The starting design was a 65-residue, three-helix minibinder modelled against a DNA-binding CsgD family transcriptional regulator from Cellulomonas. All structures and binding changes described here were computed, not measured.

Target sequence: MGADQRRTTVVALPGSIVAAAVSAGLGTGGWDVLDVRAERVGPDALHGPCVVVVEDDDGAARLRLPPGVPLHGTVALGTVRSADVLRHLQERGAAVLNQGAPLVPLLRLVDRRLHSPAGPPAGTELGRRHQEVLDLDRLTPAEHAVLRAMVAGIPAARIAERRHLSLHTVRSHIKSVLAKLQVTSQLEAVAVAHRSLPAAWLALAAVTFTSSGEDAPARTGEQ

Starting design: MSKKMLKLFKAIRELQELIQGDVTPEEREYFKKQRQFYAMQLIPKLDKNGMSLNSFERFARKKLK

In silico complex, binder last:
């Protein structure tokens, strides 16, 4: 590979399917990928652009990183099953992305975040982010769906149409979301989502309401 | 999900384990080039179908055991 290629590290448990796809995708996007097994990762790997895959292939959040190292250049991938681990990594500066997003939008978000890492968190900002994550965890699945639609910029009447709910019901969900997030406007709720949810979750919101135009799989999906 | 997609992914997964393991720098670069070749074929298929990694992971795990 050429010497001027940007390098990123991908850290994962052995045999990770997600890591294989992420490393391969970043490689096609021009990254020089350094693939590292989680048990071999040292603090030096975390100083530059880094992706960490939190779960093994069975969905267990088994990843362990060196303690005390800031993760401002790191993107952490996982699912809701890893929420506690992802929250701890986010508190250390990592951007957190839901690996359940469609692959190409997910890779685009990873690439963008690796090119523009966040600065170190302020103490007050860290406390605010933690509280916002806790508030978001209290949302019901219906309230999460409504928040996703708000992030995508979908008006309440359109949300009601697509979810086959009355406008009154959608407005009730919106009110509940605002109350749980301790904000007073939809714009503030969207800001909370942008600060405290991973970019992949936000990309999933966009994909759900823009790419298909059809009903969400709720009508045809399993439990 | 096609038989070809599963074969491409199996190749990528096997290459990933080699790349992460104890190989020479020359071997690692060779395996990374092969991974990229297969990824350029697989990723557009996943994108065209709108598939998430979780959906493909669960299907692949059942079929590749």
């Amino acid at each position: 590979m050429g010497a001027d290629q940007r390098r990123t590290t991908v850290v994962a448990l052995p045999g990770s399917i997600v890591a294989a796809a992420v490393s391969a995708g970043l490689g096609t996007g021009g990254w020089d990928v350094l693939d590292v097994r989680a048990e071999r990762v040292g603090p030096d790997a975390l100083h530059g652009p880094c992706v960490v895959v939190v779960e093994d292939d069975d969905g267990a959040a088994r990843l362990r990183l060196p303690p005390g190292v800031p993760l401002h250049g790191t993107v952490a991938l996982g699912t809701v099953r890893s929420a506690d681990v992802l929250r701890h990594l986010q508190e250390r500066g990592a951007a957190v992305l839901n690996q359940g997003a469609p692959l190409v939008p997910l890779l685009r978000l990873v690439d963008r975040r690796l090119h523009s890492p966040a600065g170190p968190p302020a103490g007050t900002e860290l406390g605010r982010r933690h509280q916002e994550v806790l508030d978001l965890d209290r949302l019901t699945p219906a309230e999460h769906a409504v928040l996703r639609a708000m992030v995508a910029g979908i008006p309440a009447a359109r949300i009601a149409e697509r979810r086959h709910l009355s406008l009154h019901t959608v407005r009730s969900h919106i009110k509940s979301v605002l109350a749980k997030l301790q904000v007073t406007s939809q714009l503030e709720a969207v800001a909370v989502a942008h600060r405290s949810l991973p970019a992949a979750w936000l990309a999933l919101a966009a994909v759900t309401f823009t790419s298909s135009g059809e009903d969400a799989p709720a009508r045809t999906g399993e439990q | 999900m096609s038989k070809k997609m599963l074969k491409l992914f199996k190749a990528i997964r096997e290459l990933q384990e080699l790349i992460q393991g104890d190989v020479t720098p020359e071997e690692r670069e060779y395996f990374k080039k092969q991974r990229q070749f297969y990824a350029m074929q697989l990723i557009p298929k996943l994108d065209k179908n709108g598939m998430s990694l979780n959906s493909f992971e669960r299907f692949a795990r059942k079929k590749l055991k």

The binder's first helix lay against target I17 and A20 and reached the strand residues D35 and R37. Its second helix ran across target S23, A24 and T28, formed salt bridges with target D32 and D35, and extended to V104. Its third helix met target Q99, G100, L103, I17 and D57. Each mutant was made from the best design so far, called the template, and compared with it.

Checked in silico, E to R at position 29 looked like a wash. In the binder's second helix, E29 had sat near the like-charged target D32. Arginine removed that pairing but found no steady partner, which may explain why reversing the charge achieved so little. The edit was not kept.

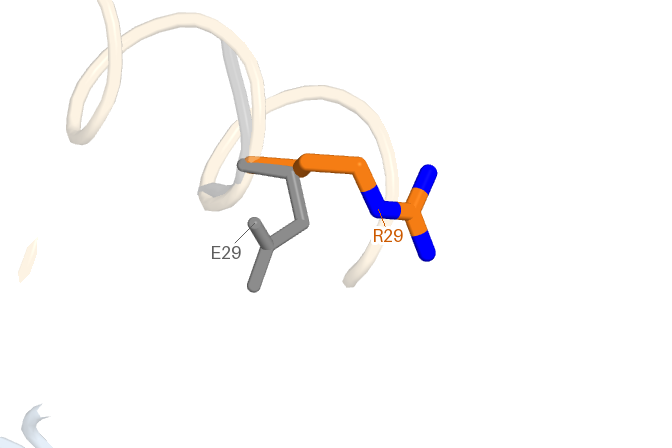
E to R at position 29, with the old binder laid onto the new pose, the old side chain gray and the new one orange; target residues, blue in these close-ups, are too distant to be drawn here. Throughout, dashed lines are the polar contacts of just the one model drawn; the text follows the consensus of the predictions, so the two can differ.

The predicted outcome of R to Y at position 13 was a more stable complex. This first-helix arginine had packed on target I17 and formed a salt bridge with target D57. Tyrosine kept the I17 contact, packed on target G15 and hydrogen bonded to its backbone, while binder K65 took over the pairing with D57. A flat ring with a polar tip probably suited the exposed backbone beside I17. This mutant became the template.

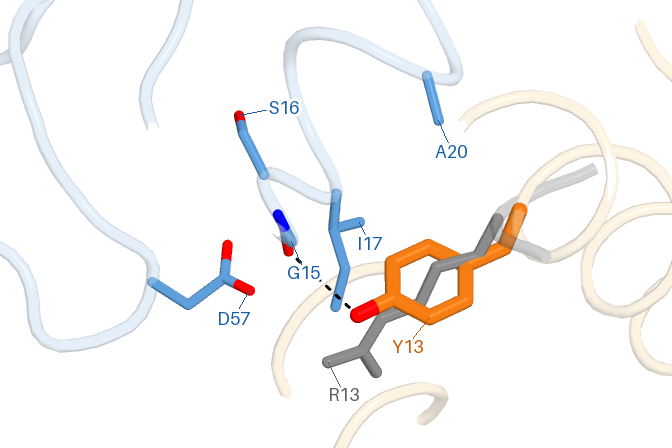
R to Y at position 13, with target G15, S16, I17, A20 and D57.

Judged against the template, D to L at position 47 together with R to L at position 61 greatly diminished predicted binding. Binder D47, in the second helix, had packed on target V104, and R61, in the third, had hydrogen bonded to the backbone of target D57. The mutant could not be placed reliably on the target. Leucine cannot make that side-chain hydrogen bond, but either edit could have caused the loss, and both were dropped.

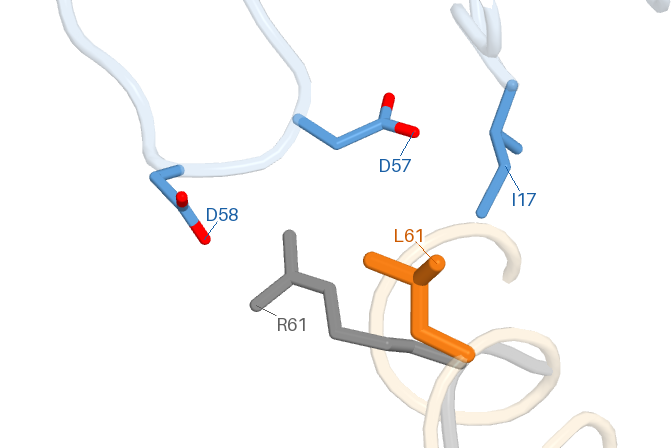
R to L at position 61, with the mutant laid onto the earlier pose beside target I17, D57 and D58.

Our calculations indicated that Y to A at position 13 with D to E at position 22 strongly disfavored complex formation. Alanine gave up the tyrosine's contacts with target G15 and only grazed I17. In the binder's first loop, E22 lost the salt bridge that D22 had made with target R40. Removing the ring was a plausible cause, although the edits were not separated. Neither was retained.

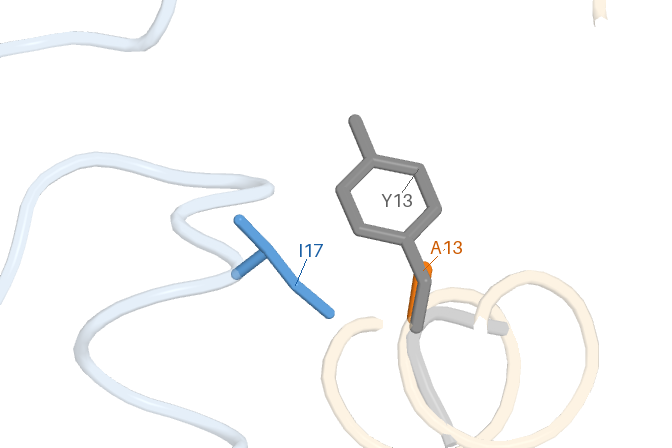
Y to A at position 13, with the old binder laid onto the new pose beside target I17.

With Q to R at position 36, interaction with the target was predicted to be favored. Both side chains only brushed target G27 and T28 from the second helix, so local contacts did not explain the gain. Elsewhere, binder L46 gained packing on target L103, and binder N54 gained packing and a backbone hydrogen bond with target Q99. Binder D22 lost its salt bridge with target R40, suggesting that this pair was dispensable. The mutant became the template.

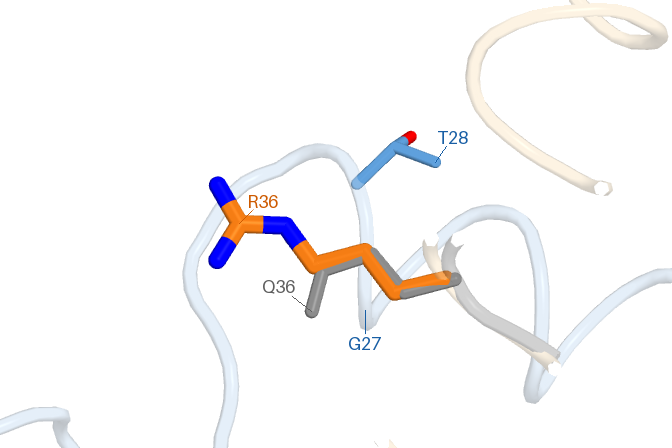
Q to R at position 36, with target G27 and T28.

Upon changing N to L at position 54, the modelled complex formed less readily. Near the start of the binder's third helix, asparagine had packed on target Q99 and G100 and hydrogen bonded to Q99 through both side chain and backbone. Leucine kept only the backbone bond, suggesting that this loop preferred a small polar partner. N54 was retained.

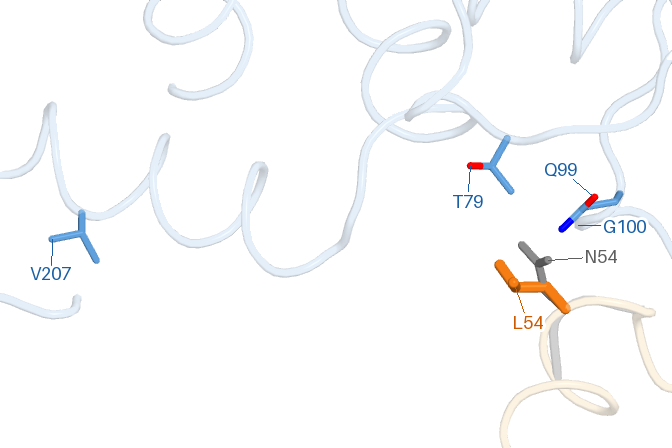
N to L at position 54, with target T79, Q99, G100 and V207.

Examined computationally, F to Y at position 9 looked like a large downgrade. In the binder's first helix, F9 had packed on target I17, A20 and A21, and the mutant had no dependable pose. Tyrosine adds only a hydroxyl, which this close-fitting nonpolar patch probably could not accommodate. The edit was discarded.

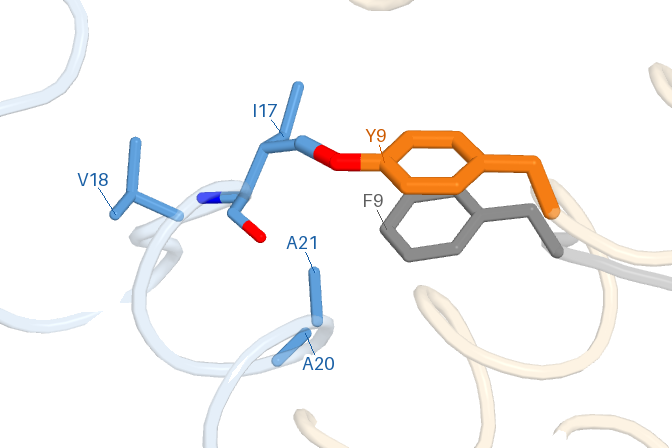
F to Y at position 9, with target I17, V18, A20 and A21.

The computed outcome of M to Q at position 40 was a less stable complex. Both residues packed on target T28 from the second helix, so the contacts did not account for the difference. Methionine may have suited the threonine's methyl group better than a polar amide did. The template kept M40.

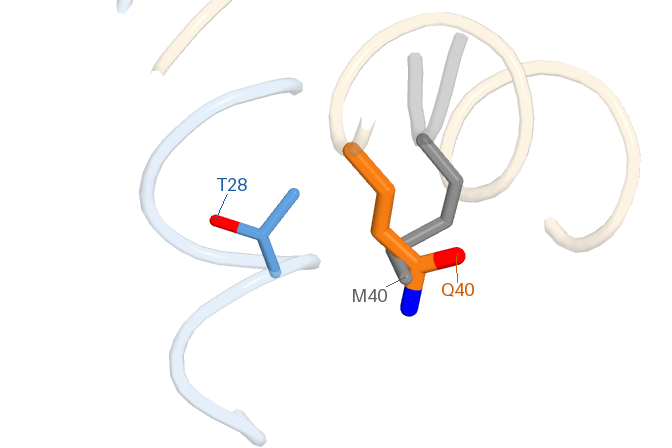
M to Q at position 40, with target T28.

Relative to the template, F to Y at position 9 plus E to K at position 14 conferred much weaker predicted binding. Y9 held on to target I17 but lost A20 and A21. Position 14, also in the binder's first helix, made no lasting target contact with either side chain. The tyrosine was the likely cause, since it had produced a large loss alone. Neither edit was kept.

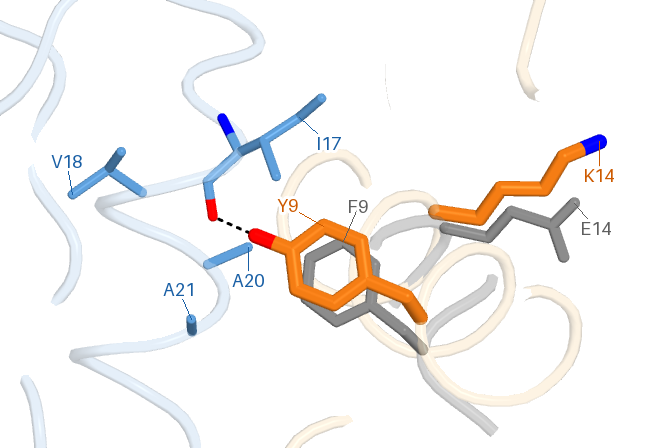
F to Y at position 9 and E to K at position 14, with target I17, V18, A20 and A21.

The calculations indicated that R to Y at position 35 strongly disfavored the complex. From the second helix, binder R35 had packed on target S23 and A24 while forming a salt bridge with target D35. With tyrosine, no trustworthy pose emerged. A rigid, neutral ring presumably could not replace a flexible chain that both lay along the helix and delivered a positive charge. R35 stayed.

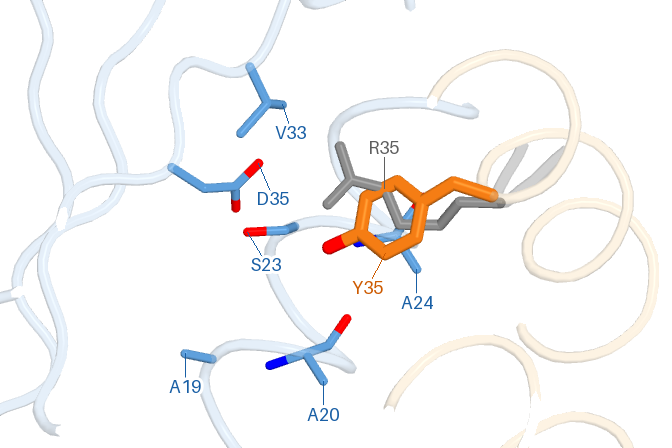
R to Y at position 35, with the mutant laid onto the earlier pose beside target A19, A20, S23, A24, V33 and D35.

With F to Y at position 9 and S to T at position 52, the interaction was expected to be heavily disfavored. Y9 again packed only on target I17. In the loop before the binder's third helix, T52 packed on target G100, A101 and P102, which serine had scarcely reached, although binder L53 and N54 lost backbone hydrogen bonds to that target loop. The tyrosine alone could explain the loss, leaving the threonine's effect unresolved. The template was unchanged.

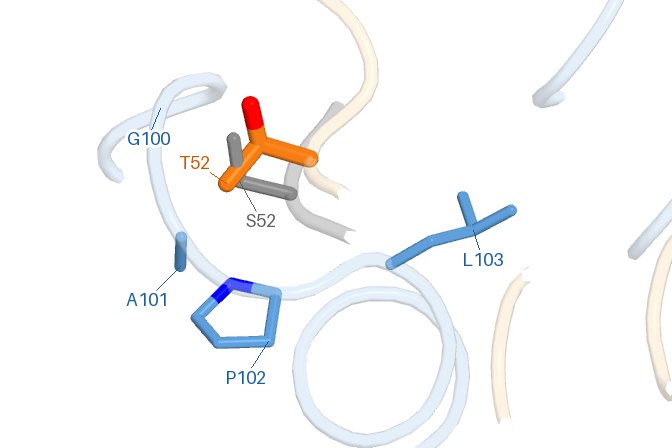
S to T at position 52, with target G100, A101, P102 and L103.

Upon changing Q to F at position 20 and N to F at position 54, the predicted complex formed less readily. At the end of the first helix, F20 extended the glutamine's packing on target D35 to V36 and R37. F54, however, lost the hydrogen bonds and packing with target Q99. This echoed the result with leucine at position 54, but neither edit was isolated, and both were set aside.

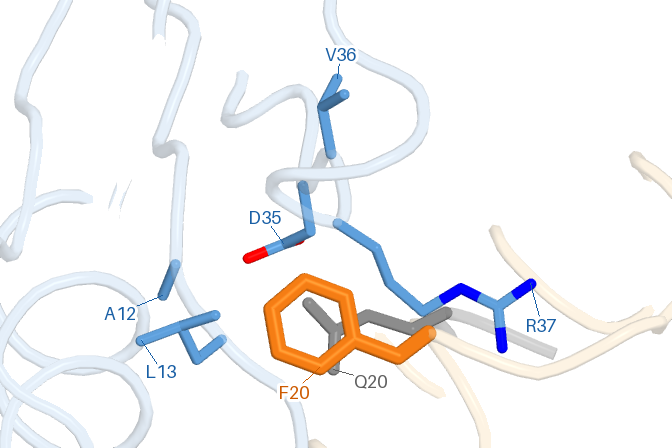
Q to F at position 20, with target A12, L13, D35, V36 and R37.

Tested in silico, F to M at position 9 looked like a major downgrade. Methionine made only glancing contact with target I17, A20 and A21, where phenylalanine had packed. Taken with the tyrosine mutants, this suggested that the patch needed both the shape of a ring and a wholly nonpolar side chain. F9 was retained.

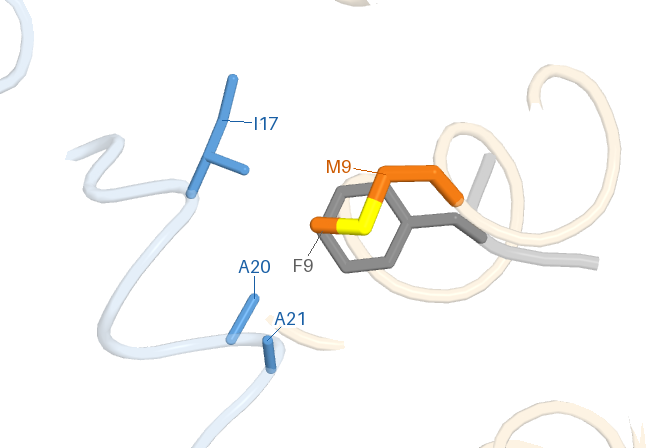
F to M at position 9, with target I17, A20 and A21.

The modelled outcome of A to R at position 60 was essentially unchanged stability. In the third helix, arginine preserved the alanine's packing on target I17, packed on target D57, hydrogen bonded to its backbone and formed a salt bridge with D58. Meanwhile, binder L46 lost its packing on target L103, and binder L53 and N54 lost backbone bonds to target A101 and Q99. These changes may have cancelled out, and the edit was not adopted.

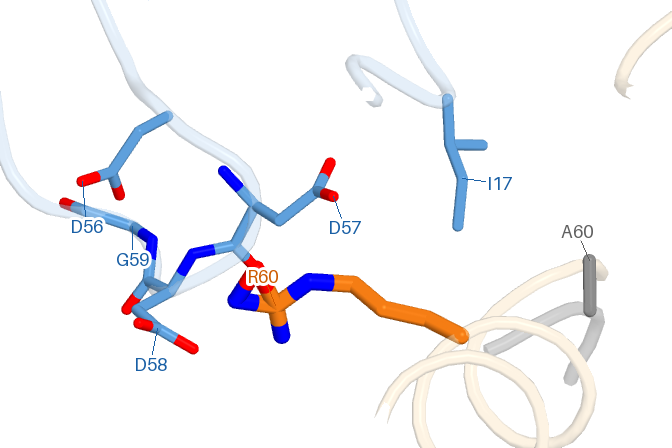
A to R at position 60, with the old binder laid onto the new pose beside target I17, D56, D57, D58 and G59.

Compared with the template, I to V at position 19 reduced predicted binding. The shorter first-helix side chain still packed on target D35, but more distant contacts disappeared, including binder L46 with target L103 and binder A60 with target I17. The missing carbon may have subtly altered how the binder sat. I19 was kept.

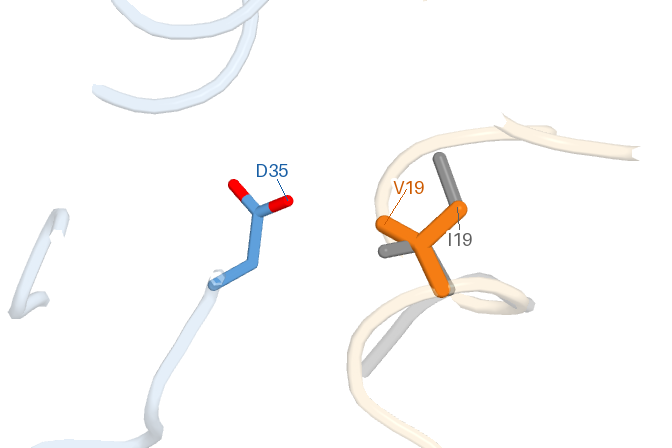
I to V at position 19, with the old binder laid onto the new pose beside target D35.

Our calculations indicated that S to T at position 52 with S to E at position 55 favored complex formation. Threonine, with its extra methyl group, again turned a faint contact into packing on target G100, A101 and P102. Neither serine nor glutamate at position 55, in the third helix, steadily touched the target. The new packing offered a plausible explanation, but credit could not be assigned to either edit alone. Both were carried forward.

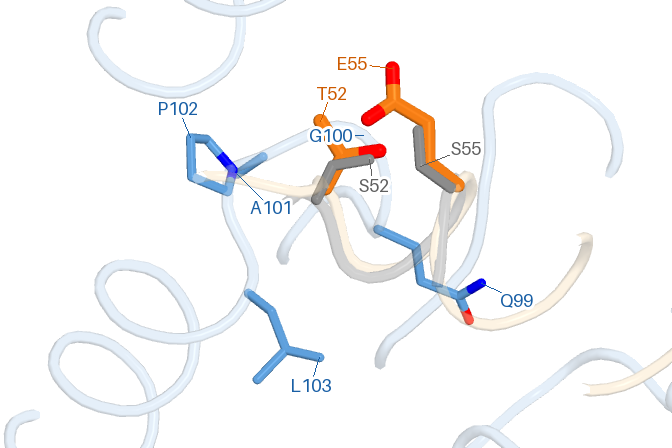
S to T at position 52 and S to E at position 55, with target Q99, G100, A101, P102 and L103.

This mutant was the best design overall, carrying Y13, R36, T52 and E55. Its predicted binding was far better than that of the starting design, and its interface was modelled with confidence.

Final design: MSKKMLKLFKAIYELQELIQGDVTPEEREYFKKQRRFYAMQLIPKLDKNGMTLNEFERFARKKLK

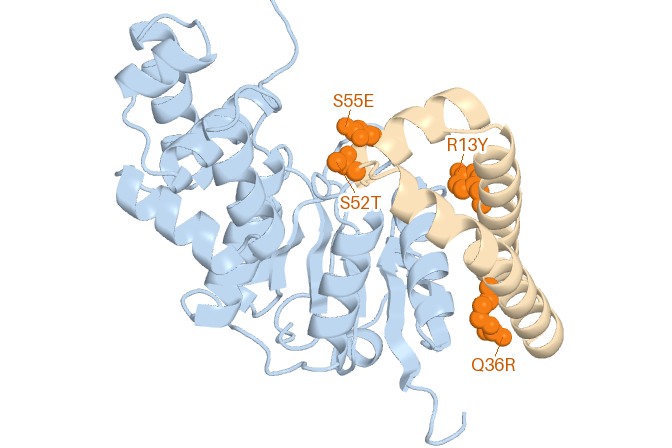
The final complex, with the target pale blue, the binder pale orange and the side chains that differ from the start as orange spheres.

Overall, the predictions favored a binder that covered the target helix from I17 to T28 and held the sites on either side. On that helix, they favored phenylalanine at binder position 9, tyrosine at 13 to reach the adjoining G15 backbone, and methionine over glutamine at 40. Arginine was preferred at 36, for reasons that remained unclear. Toward target D35, they favored arginine at 35 and isoleucine over valine at 19. Along the target stretch from Q99 to V104, they favored a hydrogen-bonding asparagine at 54 and threonine at 52 in combination with E55, while binder L46, L53 and F56 packed on target L103. The changes to avoid were a hydroxyl or a flexible chain at position 9, an aromatic ring in place of R35, a hydrophobic side chain at 54, and replacing D47 and R61 together with leucine. Adding positive charge near the target's aspartates at binder position 29 or 60 brought no predicted benefit.